Student: The target is PTS lactose/cellobiose transporter subunit IIA from Faecalibacterium: MAEEKKIDLEEMSLEIITNVGTARSMYVEAVEAAKAGNFEEAHNLVAEGEKIFINGHHAHADLVNAKVGVEDLQYMFLVMHAEDQLMSAETLKIVCDQLIDLLEQNASKAN

The starting antibody Fv, numbered sequentially along each chain, is: VH: QVQLVESGGVVVQPGGSLRLSCAASGFTFSSTIMHWVRQAPGKGLEWVSLILGLSGKAHYSDSVKGRFTISRDNSKNSLYLQMNSLRTEDTALYYCAKTEELKFGSIVLGAWGQGTLVTVSS VL: QSVLTQPPSASGTPGQRVTISCSGSSANIGGRLVNWYQHLPGTAPKLLIYSNRFRASGVPDRFSGSKSGTSASLAISGLQSEDEADYYCAALDKDFRWVFGGGTKLTVL

Backbone model:
């Protein structure tokens, strides 16, 4: 077995939470831009949010591949919290995309 | 009822050493990221250092790296800052602050102590 | 270079709207969340706004935050005498390091 570097599960989980939290906030801001009629800005914010989200997803992949033992149980709630934040961001993006599409559709109909 | 109480600030000469303490209560200290933030006279807030709750890993601002050491004692709910090779520009009010997670995974410094004053002068 | 720049002072009269700006020194601030802290002399700093626009618990509706590009803004409507304080923007950098603006002293005339 190749020597595996011990990952700091606390730091990795916090990296997921931080990156996904930033992405979620950008998705919310994108909807606000769309409500103001700024649809190009809204789409740009979603795209930038996705770039940041990918950093959290890469950290998640590293976490999934980490070898864990009974000595790592102290991190369990934090790891689970990071995973639920990641799933929440994916769901929120879907909803925000649909809201932006609806707002854009309504704006084109007003003309 | 989150409470953070800093202590240990005194007048000290340049080149000297000093250890600050922060007593914590009202939250689960052992899993909480803790910070030191300082404010020099007439200046703004400057982040100094942090220590992770579970792993105990630390990070430092460039202005103090190599001179200051952050540590914690979870059995006493206490945070420490060992300050060595003190300079006059280290004169400041030193705050202990705790990390909080708010809505949407937002990370903030949600609670702060009242600060302890360190004066470095001849 | 994560430097956040604020005007050193701002002023207004009761009932007015005052805006305090916070601009980044690098193009990367556009991908960071901005928090705002209120600091009354002789007390601990207090979280006011987090993640650009959300009010912390107990903060009145007259406080609002926004961000556009590399600039963030704190707005105080219906200015009151107790709003006289120092205001700091802050952003979380890598490794959970905090970067603070230089602070803005708000005077209520």

Tutor: Every structure and binding outcome here is computed rather than measured.

Student: The first round is heavy-chain I107L/light-chain G31S. I107, in CDR-H3, grazes target I17 and T18, and G31, in CDR-L1, grazes target T22 and I52. Would binding be unaffected?

Tutor: No, it is predicted to rise, and this becomes the working design. L107 settles against target T18, while S31 remains peripheral. Leucine branches farther from the backbone than isoleucine and may fit this helix better, though both substitutions arrive together.

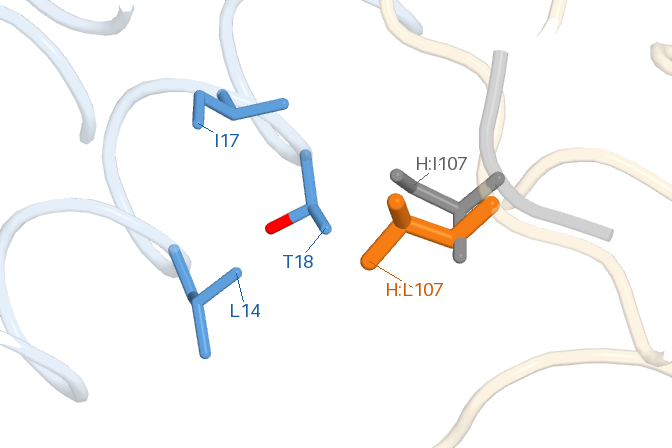
Heavy-chain I107L beside target L14, I17 and T18, with the old side chain gray, the new one orange and target residues blue. The close-ups each come from a single predicted structure, whose polar contacts are dashed; only those that persist from model to model count as bonds in the text.

Student: Is the binder improved by heavy-chain L54N/G105Y? L54, in CDR-H2, lies against target E10 and Y75 and hydrogen-bonds to E10 through its backbone. G105, in CDR-H3, skims target I17, R24 and Q85.

Tutor: It appears not; predicted binding worsens sharply. The complex cannot be modelled reliably, so there are no new contacts to read. Losing a hydrophobic side chain or crowding the glycine site could be responsible.

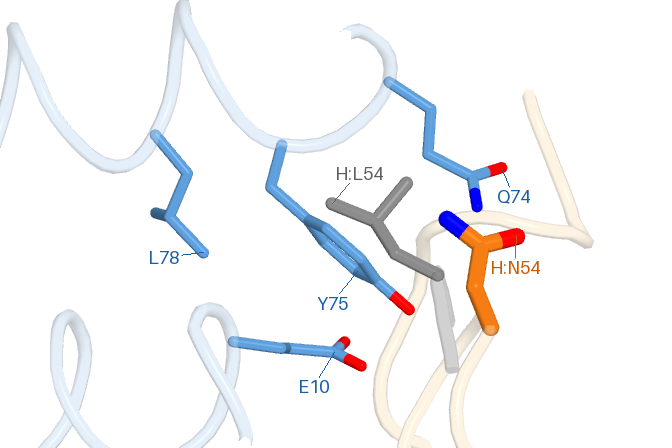
Heavy-chain L54N with target E10, Q74, Y75 and L78.

Student: Heavy-chain E101Y/G105Y pairs that tyrosine with a substitution at CDR-H3's E101, which rests against target H81 and hydrogen-bonds to it. Is this variant predicted to bind more strongly?

Tutor: No, it appears to bind more weakly. Y101 meets target L14 instead, and Y105 lies against target I17, H81 and Q85. The added packing may not repay the lost hydrogen bond.

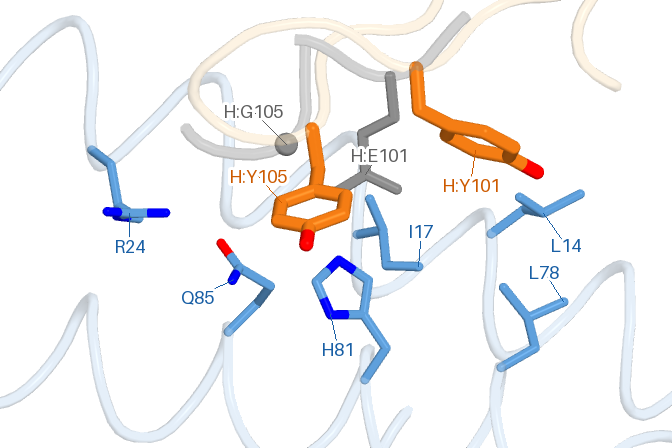
Heavy-chain E101Y/G105Y among target L14, I17, R24, H81 and Q85.

Student: How would you classify heavy-chain A58T/light-chain S31G? A58, in CDR-H2, has no lasting target contact, and S31 only brushes target T22 and I52.

Tutor: Predicted binding is about unchanged, so the working design stays. T58 makes no stable contact either, and G31 brushes the same residues. Since restoring glycine seems to cost little, heavy-chain I107L probably supplied the earlier gain.

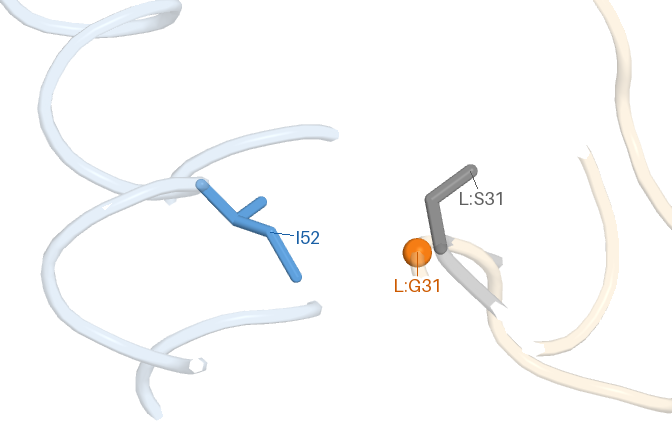
Light-chain S31G near target I52.

Student: Would heavy-chain G105Y/light-chain S51A make binding worse or better? Besides the glycine, it replaces a CDR-L2 serine that lightly touches target S25 and E29.

Tutor: Worse, by prediction. Y105 presses against target R24, H81 and Q85, heavy-chain F104 loses its hold on R24, and A51 only grazes S25. Every pairing with Y105 has fared poorly, suggesting that a large ring disturbs this loop's fit.

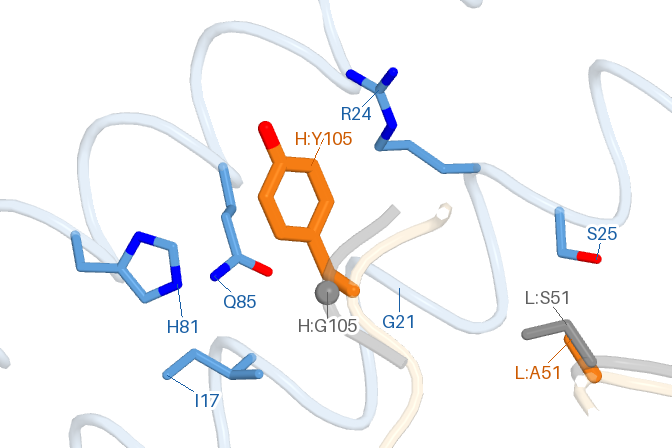
Heavy-chain G105Y/light-chain S51A with target I17, R24, S25, H81 and Q85.

Student: How does heavy-chain L54Y/light-chain R53Y alter the interaction? L54 sits against target E10 and Y75, and R53, in CDR-L2, against target E29.

Tutor: The predicted interaction is diminished. Y54 keeps the leucine's contacts and adds target Q74 and L78, while Y53 still meets E29, so the contacts don't explain the drop. The ring may fit poorly at 54, or removing a positive charge beside a glutamate may hurt.

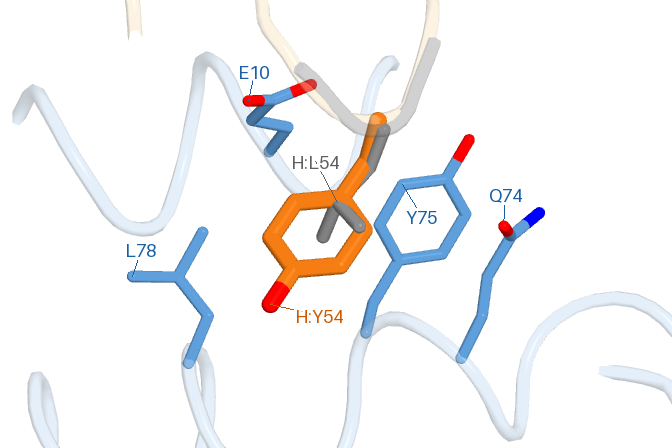
Heavy-chain L54Y against target E10, Q74, Y75 and L78.

Student: Is it true that light-chain S31D/F96R would leave binding unaffected? S31 is marginal, but F96, in CDR-L3, covers target E11, L14, E15 and T18.

Tutor: Yes, essentially unaffected in the prediction, and neither is kept. D31 stays marginal. R96 forms salt bridges with target E11 and E15 and still touches L14, but heavy-chain G53 loses its backbone hydrogen bond to target E10. The gains and losses may cancel.

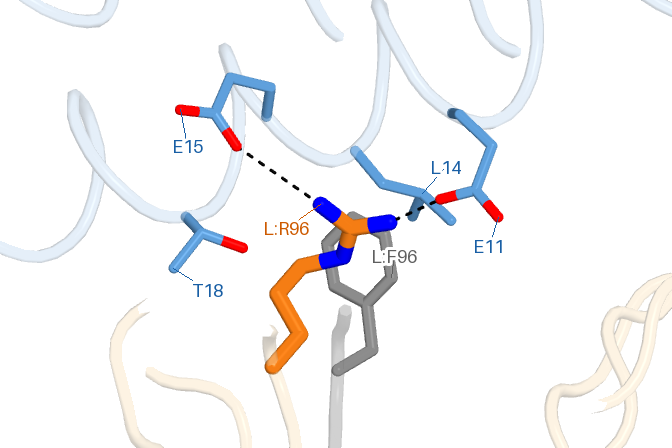
Light-chain F96R with target E11, L14, E15 and T18.

Student: Does heavy-chain E101D/light-chain F96P improve the binder? It shortens the glutamate bonded to target H81 and replaces the ring over target L14.

Tutor: It appears not; predicted binding worsens. D101 retains the hydrogen bond but no longer nestles against H81, and P96 merely grazes target E11. Heavy-chain S55 also loses a hydrogen bond to target E10. Both new residues may lack the necessary reach.

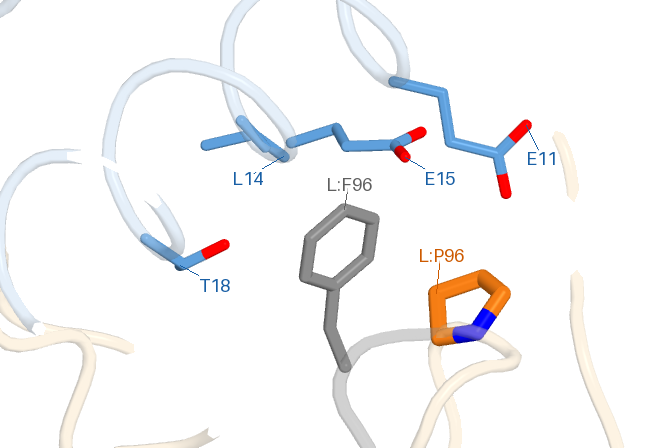
Light-chain F96P beside target E11, L14, E15 and T18.

Student: Is heavy-chain L54H/K57Y predicted to bind more strongly? L54 contacts target E10 and Y75, and K57, also in CDR-H2, forms a salt bridge with target E11.

Tutor: No, it appears to bind far more weakly. H54 preserves the leucine's contacts, but Y57 hardly reaches target D8 and E11. Losing the positive charge at this acidic patch is a likely cause, although histidine may contribute.

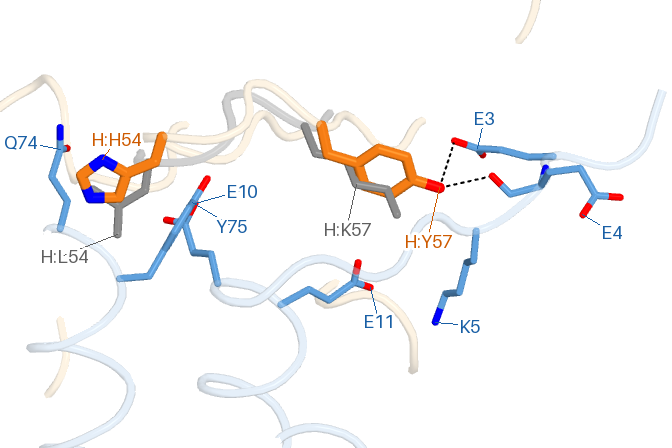
Heavy-chain L54H/K57Y with target E10, E11, Q74 and Y75.

Student: How would you classify heavy-chain G53P/light-chain L33H? G53, in CDR-H2, has that backbone bond to target E10, and L33, in CDR-L1, leans on target T22.

Tutor: Predicted binding is increased, and both enter the working design. Proline, lacking a backbone NH, gives up the bond. H33 keeps T22 and adds a hydrogen bond to target S25. Elsewhere, light-chain R32 bonds to target T18, heavy-chain K57 bridges to target D8, and heavy-chain F104 reaches target G21. Histidine may suit this polar stretch and proline may stiffen its loop, but their effects cannot be separated.

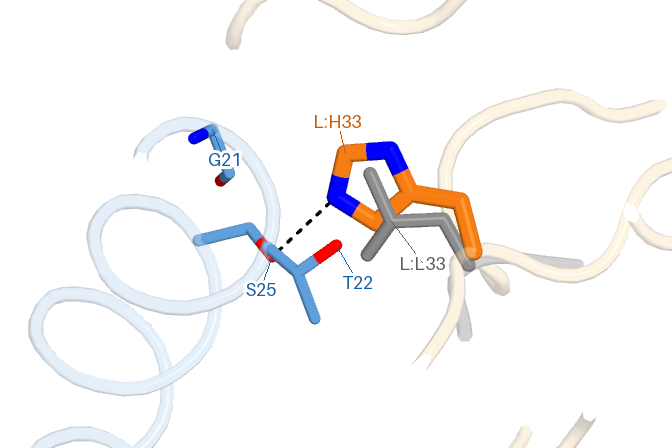
Light-chain L33H beside target G21, T22 and S25.

Student: Would heavy-chain K57R/light-chain F96L be worse or better? K57 now pairs with target D8 and E11, and F96 lies across target E11, L14 and E15.

Tutor: Neither, by prediction, so the working design stands. R57 keeps the salt bridges, and L96 retains only target L14. A long positive side chain at 57 and some contact with L14 at 96 may be enough.

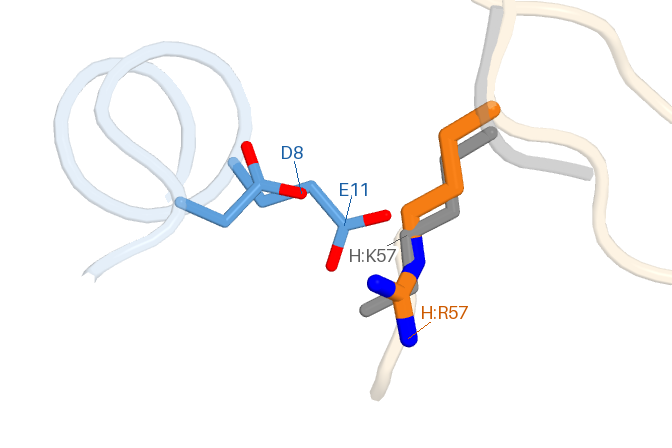
Heavy-chain K57R with target D8 and E11.

Student: What does heavy-chain K57H/E101T do to the interaction? These are the partners of target D8 and E11, and of target H81, respectively.

Tutor: The predicted interaction is greatly diminished. H57 offers hydrogen bonds in place of salt bridges, T101 has no lasting contact, and light-chain R32 loses its bond to target T18. Histidine is mostly neutral and threonine is short, so two anchors probably weaken at once.

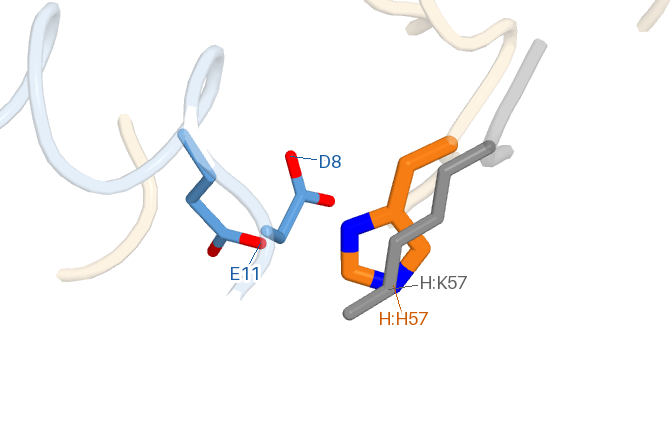
Heavy-chain K57H near target D8 and E11.

Student: Would heavy-chain L54I/F104M leave binding unaffected? L54 now touches target E10, Y75 and L78, and F104, in CDR-H3, spans target G21, R24, S25 and V28.

Tutor: No, it is predicted to drop. I54 trades L78 for target Q74, and M104 keeps only R24 and V28. A flat ring may cover this helix better than flexible methionine, though the altered branching at 54 could also matter.

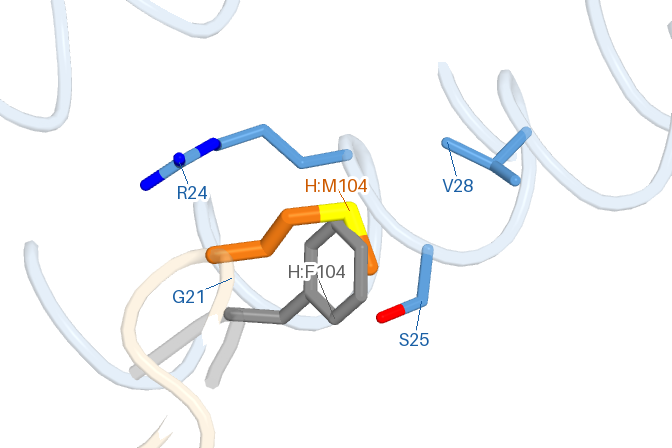
Heavy-chain F104M against target G21, R24, S25 and V28.

Student: Is the binder improved by heavy-chain S106D/light-chain F54Y? Neither S106, in CDR-H3, nor F54, in CDR-L2, touches the target consistently.

Tutor: It appears so; predicted binding improves, and both join the working design. D106 still makes no stable contact, and Y54 just brushes target V28. These contacts don't account for the gain.

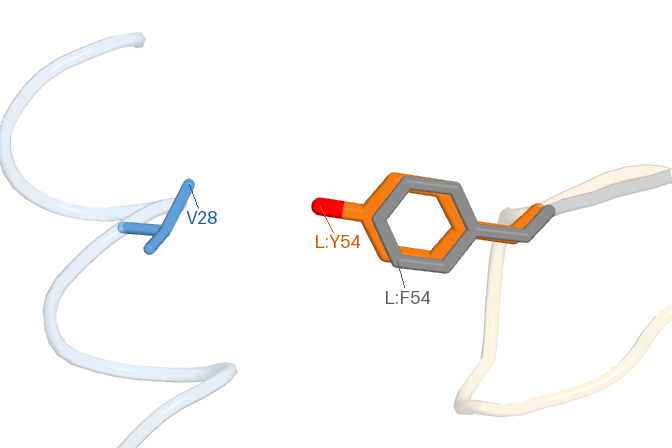
Light-chain F54Y near target V28.

Student: Is heavy-chain G105A/light-chain F96M predicted to bind more strongly? G105 here skims target I17, T18 and R24, and F96 rests on target E11 and L14.

Tutor: No, it appears comparable, and neither is kept. A105 meets target Q85, M96 touches E11 and L14 only lightly, and light-chain R32 loses a salt bridge to target E15. Position 105 seems to tolerate a methyl group better than a ring.

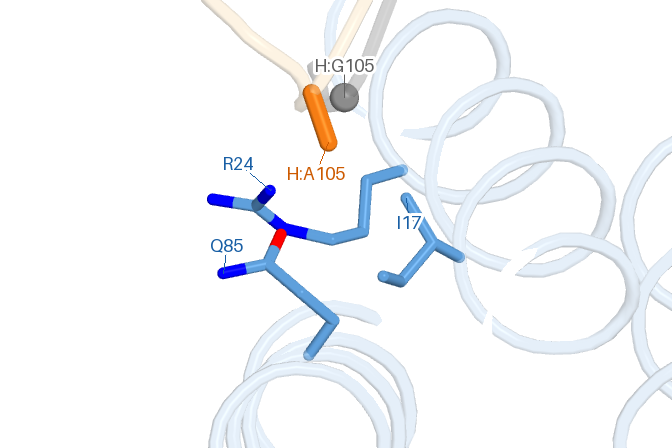
Heavy-chain G105A with target I17, R24 and Q85.

Student: Which design is best overall?

Tutor: The one carrying heavy-chain G53P/S106D/I107L and light-chain G31S/L33H/F54Y. Its interface is modelled confidently, and it is predicted to bind far better than the start.

Its sequence is: VH: QVQLVESGGVVVQPGGSLRLSCAASGFTFSSTIMHWVRQAPGKGLEWVSLILPLSGKAHYSDSVKGRFTISRDNSKNSLYLQMNSLRTEDTALYYCAKTEELKFGDLVLGAWGQGTLVTVSS VL: QSVLTQPPSASGTPGQRVTISCSGSSANIGSRHVNWYQHLPGTAPKLLIYSNRYRASGVPDRFSGSKSGTSASLAISGLQSEDEADYYCAALDKDFRWVFGGGTKLTVL

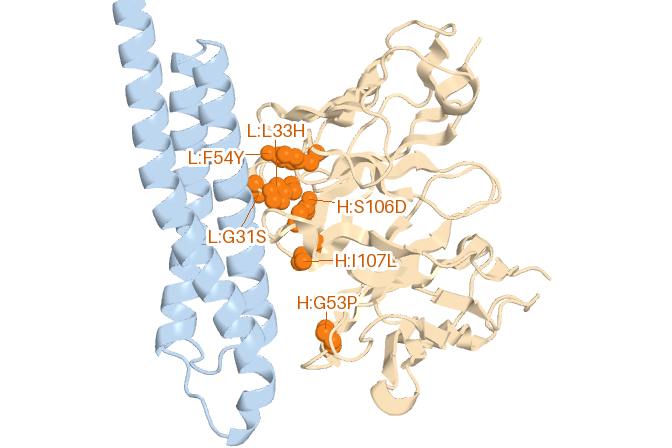
The whole final complex, with the target pale blue, the binder pale orange and side chains that differ from the start as orange spheres.

Student: What does this target want from a binder?

Tutor: At the acidic patch of target D8, E10 and E11, the predictions favor lysine or arginine at heavy-chain 57, supported by hydrogen bonds from heavy-chain S55 and H59. They also favor heavy-chain L54 against target Y75, and the long, acidic heavy-chain E101 against target H81.

Along the helix from target L14 to V28, they favor hydrophobic cover mixed with polar partners. Heavy-chain I33 meets target L14, heavy-chain L107 meets T18, and heavy-chain F104 covers R24, S25 and V28. Light-chain R32 pairs with target E15 and T18, and light-chain H33 bonds to target S25 and the backbone of G21. Light-chain 96 is more forgiving, accepting phenylalanine, leucine, methionine or arginine.

The predictions disfavor tyrosine at heavy-chain 105, losing the charge at heavy-chain 57, replacing heavy-chain L54, E101 or F104, and proline at light-chain 96. Each was seen only alongside another substitution, so the patterns that recur deserve the most weight.